# Designing a nanobody against a Pseudomonas phage tail assembly chaperone

Target, a phage tail assembly chaperone from Pseudomonas (possibly one domain of it): MTVKYAVFGEDGVLKSRLVKGIHEIPEAAMEVSESLWLRMTQETDGVWRLLADGTVEKTPLPPVATEVVIEAERAWRDGQMHLTQWLVDRHRDEQESTAMTLTPSEFAELQAFRQALRSWPQMPGFPHAQTRPAPPPWLFQQVE

Starting nanobody, numbered sequentially rather than by an antibody scheme: EVQLVESGGGLVQAGGSLRLSCVASGISIRNHNMAWYRQPPGNERDWVATILNKRETYADSVKGRFTVSRDNAKNTLYLQMNSLEPEDTATYYCWDNLHNIWGQGTLVTVSS

The two are predicted to dock like this:
């Protein structure tokens, strides 16, 4: 077994893992046991930290930043608008003929859903995904 | 055999100073994360200070009064304790993270 090292940043967060004879070992490197080195290599479900009291522990991954959640929910809304645009376009085109696929009631529900999507970033539940505007039940049968 | 041996403990008056030493044998302490802990009479072991090369961290209760240091050439860890208070009375232990080993301890008694 070769000697194993870890380098932690100023914040205590693991930056790199090193092996004597393969990597250059900086002065700041901490020698670690083979078992700890392997855990730090294999276990990626947390953030490895050197604590003030000298212990090394795996801490939970940080929560996603609020701005990232907001951006993701806007992207979802935009995607729903794009996915439903063809239904609006088809309904418009069908008005030039007698073959209507959506009933007037269904088209009104579609437009109400799309209006809810446009307004969603200003709604009280935004950006919580569980409070997203609900599509009309029949919409799933059209989108497939 | 890997061993840590503390020394330098004793009786000291409040406001006084003391320097503890921890000599490592059977290993080099270069690149080891090492620490001082203390166990007050009748209490659990409490963290005091940690050193990894130039990185030093201290418990709030000792910050500004205690200084941890190391001399790799002498394979020795030090704890300089200044402005000692009666609540600093404890058995002081040296700890090596890599081997998870402790010294035998050295008793520090601070009298009023």
């Amino acid at each position: 077994m070769t000697v194993k090292y870890a380098v932690f940043g100023e914040d205590g967060v693991l930056k790199s893992r090193l092996v004597k004879g393969i990597h250059e070992i900086p002065e700041a490197a901490m020698e670690v046991s083979e078992s700890l080195w392997l855990r730090m290599t294999q276990e990626t479900d947390g953030v490895w930290r050197l604590l003030a009291d000298g212990t090394v522990e795996k801490t939970p991954l940080p929560p996603v930043a609020t701005e990232v959640v907001i951006e993701a929910e806007r992207a979802w809304r935009d995607g729903q608008m794009h996915l439903t645009q063809w239904l609006v376009d088809r309904h418009r085109d069908e008005q030039e003929s007698t073959a209507m696929t959506l009933t007037p009631s269904e088209f009104a529900e579609l437009q109400a859903f799309r209006q809810a999507l446009r307004s969603w970033p200003q709604m009280p539940g935004f950006p919580h995904a569980q409070t997203r505007p609900a599509p009309p039940p029949w919409l799933f049968q059209q989108v497939e | 055999e890997v061993q840590l041996v503390e020394s330098g403990g004793g009786l000291v008056q409040a406001g006084g100073s003391l320097r503890l030493s921890c000599v490592a044998s059977g290993i080099s302490i270069r690149n080891h994360n090492m620490a001082w802990y203390r166990q007050p009479p009748g209490n659990e072991r409490d963290w005091v200070a940690t050193i990894l090369n130039k990185r030093e961290t201290y418990a709030d209760s000792v910050k500004g009064r205690f200084t941890v240091s190391r001399d790799n050439a002498k394979n020795t860890l030090y704890l300089q304790m200044n402005s000692l208070e009666p609540e600093d009375t404890a058995t002081y232990y040296c700890w090596d993270n890599l081997h998870n080993i402790w010294g035998q301890g050295t008793l520090v008694t601070v009298s009023s």

All structures and binding outcomes here are computer predictions, not measurements.

## The three CDRs and the surface around target M30

What happens when the binder takes N to W at position 31 and L to I at position 52?

Result: Predicted affinity is much lower, and the starting design remains the current lead. In CDR1, N31 rests against target Y5 and A29 and hydrogen-bonds to the backbone of E27 and A29, while L52 in CDR2 lies against target M30. The variant has no reliable modelled pose. Either the bulky tryptophan or the differently branched isoleucine could be responsible.

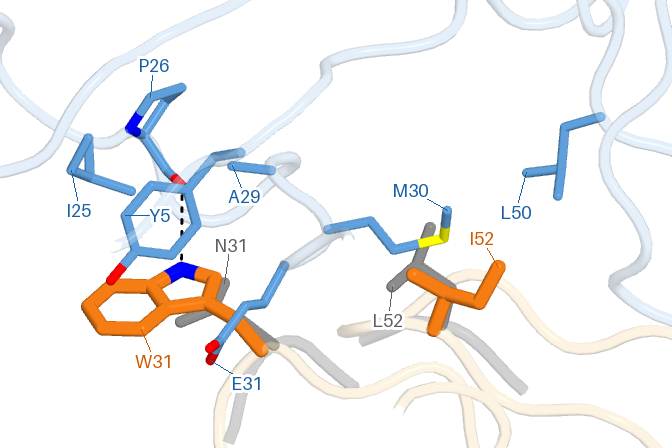
N to W at position 31 and L to I at position 52 near target Y5, A29 and M30, with old side chains gray, new ones orange and target residues blue. Each close-up shows one of several predicted models, with close polar atoms joined by dashes; the discussion ignores those that don't recur across predictions.

How does N to R at position 97, in CDR3, fare?

Result: The swap is predicted to be deleterious. N97 touches target M30 and hydrogen-bonds to the G54 backbone. Arginine keeps that bond and reaches the D53 backbone, but leaves M30 to lie against G54. Although binder H32 gains contact with target E31, binder Y37, T50 and W95 lose contacts with target D53, A52 and G54, respectively. In this setting, the longer side chain seems to unsettle its neighbors.

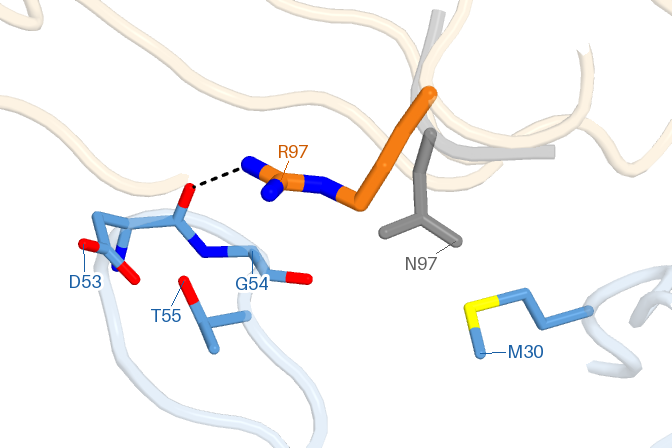
N to R at position 97, with target M30, D53 and G54.

What about K to T at position 54 with T to F at position 57, both in CDR2?

Result: This pair is predicted to be very harmful. Binder K54 only grazes target E27, whereas T57 sits against target A52 and hydrogen-bonds to its backbone. Phenylalanine cannot make that side-chain bond, and threonine removes a positive charge near E27. With no dependable pose, the cause stays open.

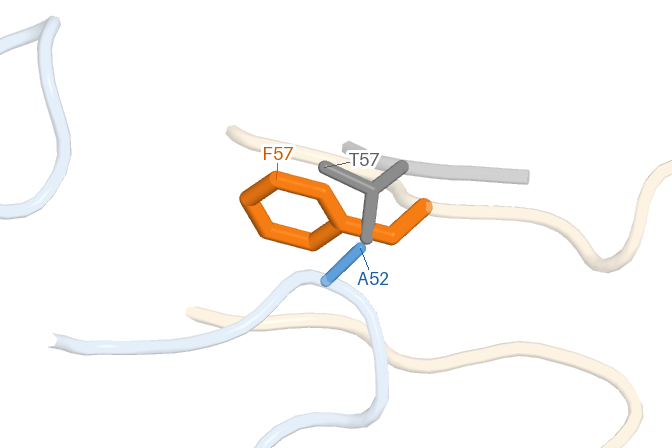
T to F at position 57, beside target A52.

## Binder positions 55 and 98

What follows from R to P at position 55 and L to F at position 98?

Result: Predicted affinity is far lower. R55 in CDR2 hydrogen-bonds to the backbone of target F8 and G9 and leans on L50, and L98 in CDR3 covers target E31, V32 and S33. Proline cannot donate those bonds and restricts the loop, while phenylalanine is larger and more rigid than leucine. Either might explain why no convincing pose emerges.

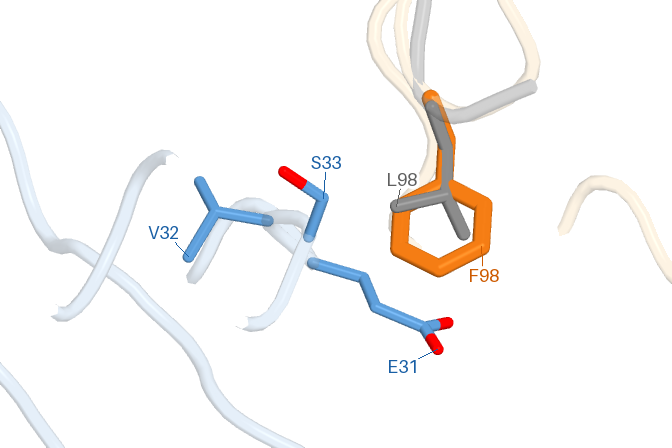
L to F at position 98, with target E31, V32 and S33.

What does L to D at position 98 do alone?

Result: It is predicted to be strongly deleterious, and the complex cannot be modelled with confidence. Aspartate replaces leucine's hydrophobic surface with a negative charge near target E31. Lost packing is a likely cause, perhaps compounded by repulsion.

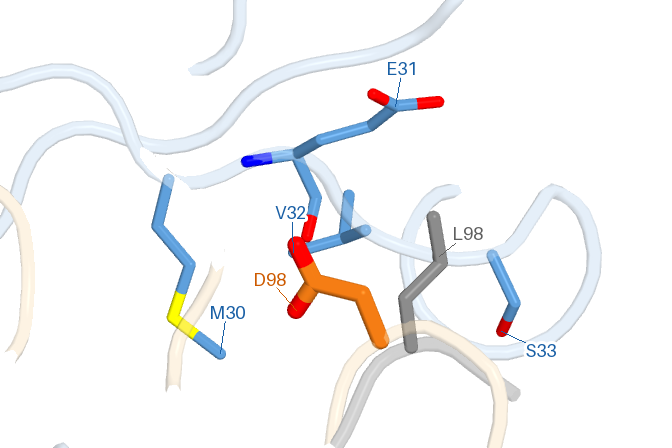
L to D at position 98, laid onto the current lead's pose beside target E31, V32 and S33.

How does the binder respond to R to N at position 55 and L to N at position 98?

Result: Together, the swaps are predicted to be very harmful, leaving no trustworthy pose. Asparagine can donate hydrogen bonds, but at position 55 it may be too short to reach target F8 and G9. At position 98 it puts a polar group where leucine lies on target E31 to S33. The two effects cannot be separated.

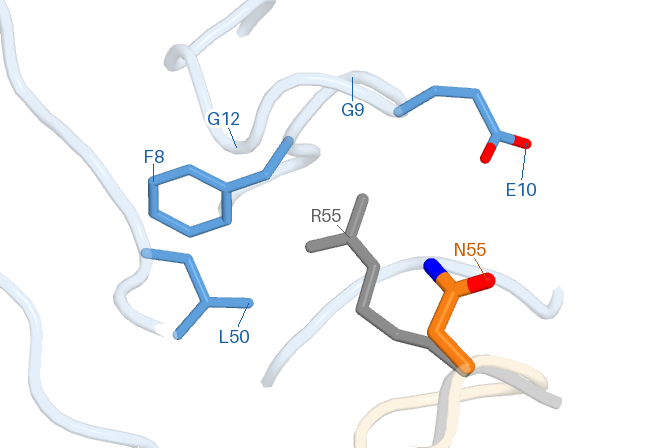
R to N at position 55, laid onto the current lead's pose near target F8, G9 and L50.

## Along target Y5 and residues 25 to 33

What comes of N to Y at position 31 with R to Y at position 55?

Result: Predicted affinity is lower. Binder Y31 keeps the packing on target Y5 and A29, adds I25, and retains the main-chain hydrogen bond with E31. However, asparagine's bonds to the E27 and A29 backbone disappear. Binder Y55 only brushes target E10 and A28, giving up arginine's hold on F8, G9 and L50. The added packing apparently fails to cover these losses.

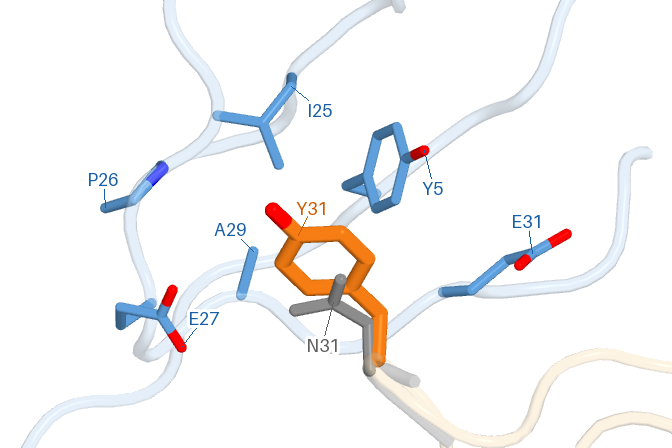
N to Y at position 31, among target Y5, I25, E27, A29 and E31.

And N to Y at position 31 with R to H at position 55?

Result: This variant is also predicted to be deleterious. Binder Y31 makes the same contacts as before, and N33 gains packing on target G54, but H55 merely skims target E10. Neither ring at position 55 reproduces arginine's backbone bonds. Since both variants carry Y31, the tyrosine may share the blame.

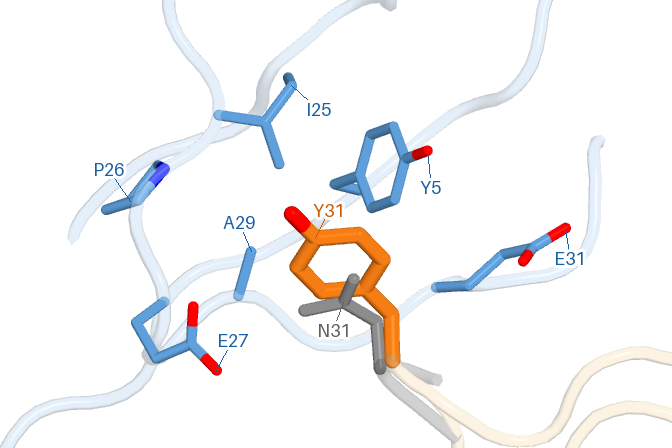
N to Y at position 31, with target Y5, I25, A29 and E31.

What is the effect of N to D at position 31 by itself?

Result: The swap is predicted to be severely harmful, with no reliable pose. Aspartate has nearly the same shape as asparagine, but it cannot donate hydrogen bonds to the backbone carbonyls of target E27 and A29. It also brings negative charge close to target E27 and E31, so chemistry probably matters more than size in this swap.

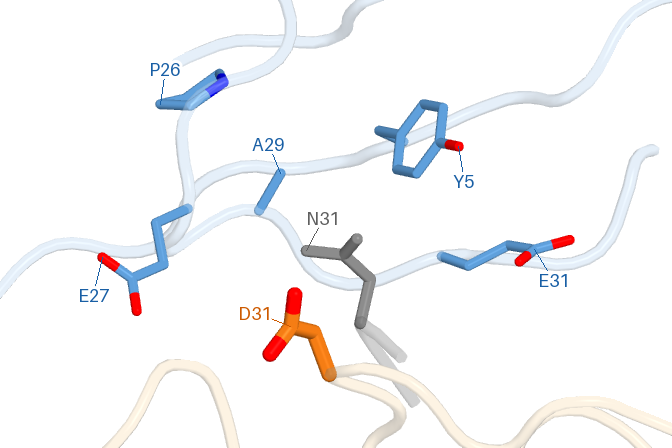
N to D at position 31, laid onto the current lead's pose near target Y5, E27, A29 and E31.

How do N to M at position 33 and N to S at position 97 perform together?

Result: Predicted affinity is lower than the current lead's. Both binder asparagines touch target M30 and hydrogen-bond to the G54 backbone. M33 lies against M30 and G54 without that bond, and the small S97 hardly reaches M30. The variant seems to give up its polar grip on G54 for too little new packing.

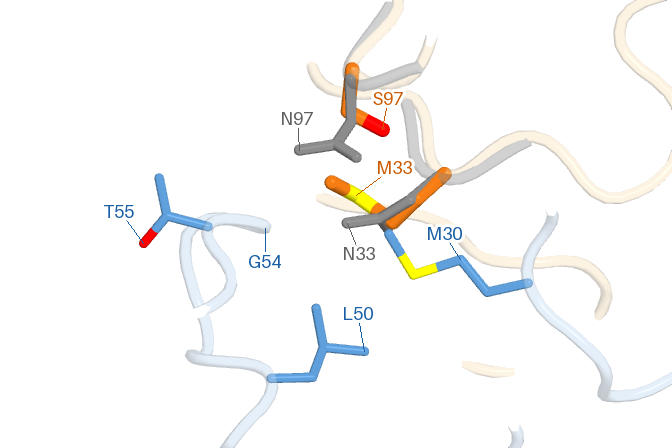
N to M at position 33 and N to S at position 97, with target M30, L50 and G54.

What if N to D at position 31 is combined with L to F at position 98?

Result: The combination is predicted to be strongly deleterious and yields no credible pose. It alters the binder residues facing target E27 to A29 and E31 to S33. D31 alone already carries a large predicted penalty, so this variant says little about phenylalanine.

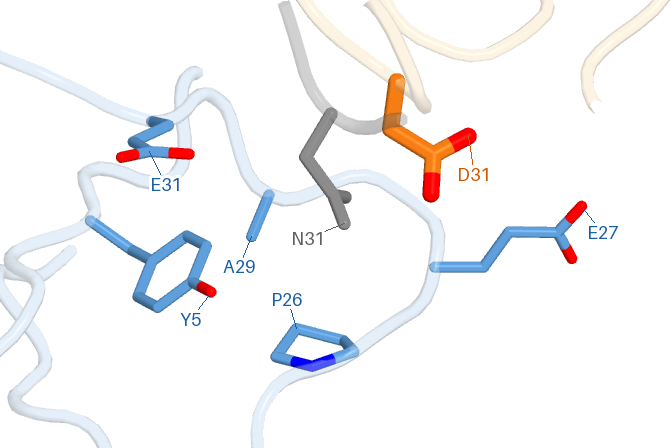
N to D at position 31, placed on the current lead's pose with target Y5, E27 and A29.

How does L to Q at position 98 compare with the current lead?

Result: Predicted affinity is much lower, again without a dependable pose. Glutamine is uncharged, so repulsion cannot be the whole explanation at this position. Together with the aspartate result, this suggests that target E31, V32 and S33 favor a hydrophobic partner, despite their polar groups.

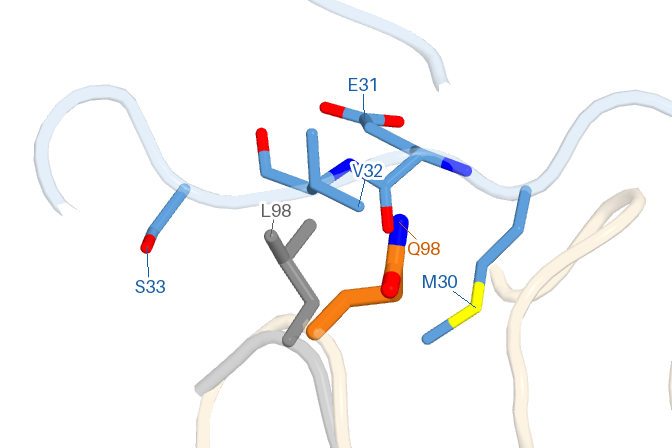
L to Q at position 98, laid onto the current lead's pose beside target E31, V32 and S33.

## Target E27 and the stretch from L50 to V56

What do N to L at position 33 and T to W at position 57 do?

Result: The pair is predicted to be beneficial, and this variant becomes the current lead. Binder L33 gives up the hydrogen bond to target G54 but packs against M30, L50 and G54. W57 likewise trades threonine's bond to target A52 for packing on L50 and A52, while binder T50 loses its touch on G54.

Both new side chains meet target L50, so better burial of this hydrophobic patch plausibly outweighs the lost bonds. Neither swap can be credited alone. The result also shows that position 57 can hold an aromatic ring, so bulk alone is unlikely to explain the earlier variant carrying F57.

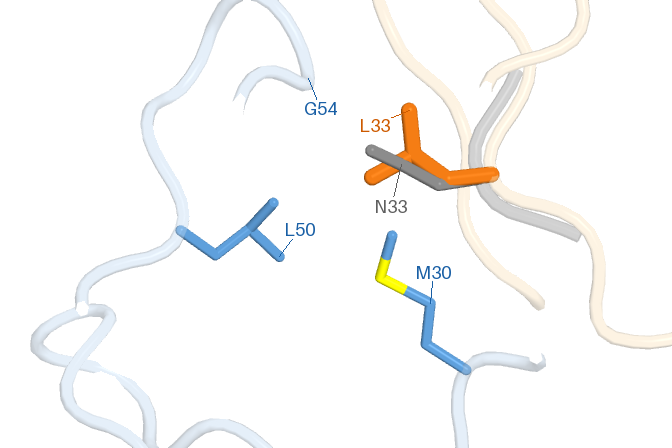
N to L at position 33, with target M30, L50 and G54.

With L33 and W57 in place, what about N to R at position 31 and N to G at position 53?

Result: Predicted affinity is higher, making this variant the current lead. Binder R31 keeps the contact with target Y5 and the main-chain bond with E31. It drops the bond to A29, but packs on I25, hydrogen-bonds to the I25 and P26 backbone, and forms a salt bridge with E27. Binder R30 now pairs with E27 too.

Binder N53 had bonded to the backbone of target E27 and A29, whereas G53 makes no lasting contact. Positive charge appears to suit this acidic loop, and glycine may make room for it, though the swaps are not tested separately.

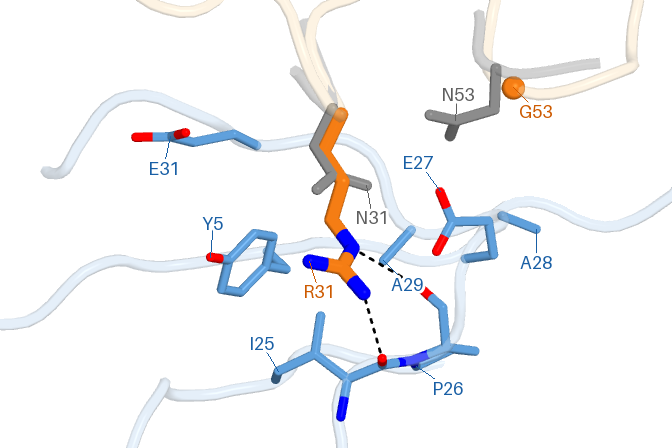
N to R at position 31 and N to G at position 53, with target Y5, I25, P26, E27 and A29.

What follows from L to M at both position 33 and position 52?

Result: These swaps are predicted to be very harmful, and no reliable pose is found. Both binder leucines press on target M30, with L33 also reaching L50 and G54. Methionine is hydrophobic too, but longer and more flexible. The patch may prefer leucine's compact shape at one or both positions.

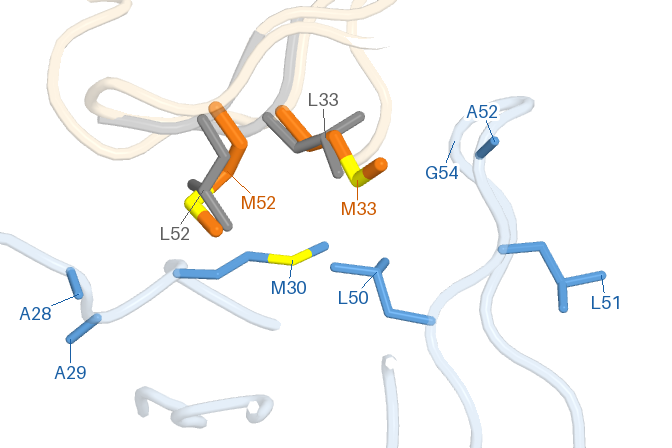
L to M at positions 33 and 52, around target M30, L50 and G54.

How does T to E at position 50, in CDR2, fare?

Result: Predicted affinity is far lower, and the binder cannot be placed with confidence. Its T50 hydrogen-bonds to the backbone of target A52. Glutamate is longer, cannot donate that bond, and would bring a negative charge near target D53, any of which could disrupt the fit.

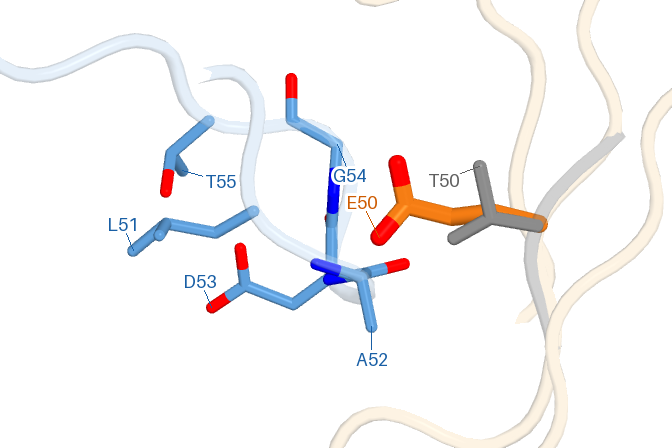
T to E at position 50, laid onto the current lead's pose near target A52, D53 and G54.

What happens with L to K at position 52 and R to E at position 55?

Result: The pair is predicted to be strongly deleterious. Binder K52 still touches target M30 and adds L50 and a hydrogen bond to the A28 backbone, while binder R31 gains a bond to the A29 backbone. E55, however, loses arginine's bonds to target F8 and G9 and finds no stable partner. That loss may dominate, although placing lysine's charge beside a hydrophobic patch could also be costly.

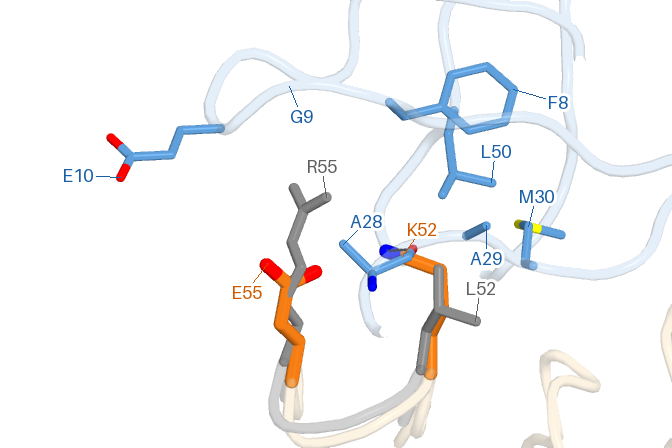
L to K at position 52 and R to E at position 55, with target F8, G9, A28, M30 and L50.

What does N to R at position 97 do in the current lead?

Result: Here the swap is predicted to be helpful, and it is carried forward. In this background, binder N97 only hydrogen-bonds to the target G54 backbone. R97 preserves that bond and lays its long side chain against target M30 and V56, with no contacts lost elsewhere. The same swap is predicted to be harmful in the starting design, so the intervening changes probably let arginine settle differently.

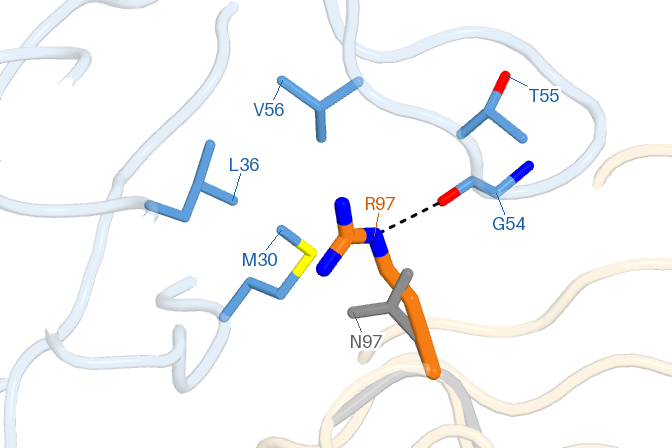
N to R at position 97, with target M30, G54 and V56.

## What this target wants from a binder

The best design overall carries R31, L33, G53, W57 and R97. Its predicted affinity is much higher than the starting design's, and its interface is modelled with confidence.

Final nanobody: EVQLVESGGGLVQAGGSLRLSCVASGISIRRHLMAWYRQPPGNERDWVATILGKREWYADSVKGRFTVSRDNAKNTLYLQMNSLEPEDTATYYCWDRLHNIWGQGTLVTVSS

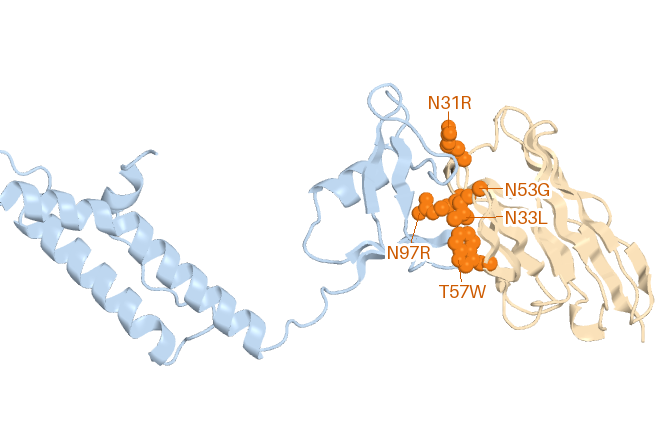
The final complex, with the target pale blue, the binder pale orange and side chains that differ from the start as orange spheres.

The predictions favor hydrophobic cover over target M30, L50 and A52, supplied by binder L33, L52 and W57, and leucine at position 98 against target E31 to S33. Around target E27 they favor positive charge, from binder R30 and R31, accompanied by G53.

They also favor hydrogen-bond donors that reach the target's backbone: binder R55 to F8 and G9, T50 to A52, and R97 to G54, although R97 is predicted to help only alongside the other retained swaps. Binder Y37, W47 and W95 complete the contact with target A52 to G54, but are never varied.

The clearest things to avoid, according to the predictions, are acidic side chains at binder positions 31, 50 and 98, and polar glutamine at 98. Every variant that replaces L52 or R55 also has lower predicted affinity, though always with a second swap, so keeping both is the cautious choice.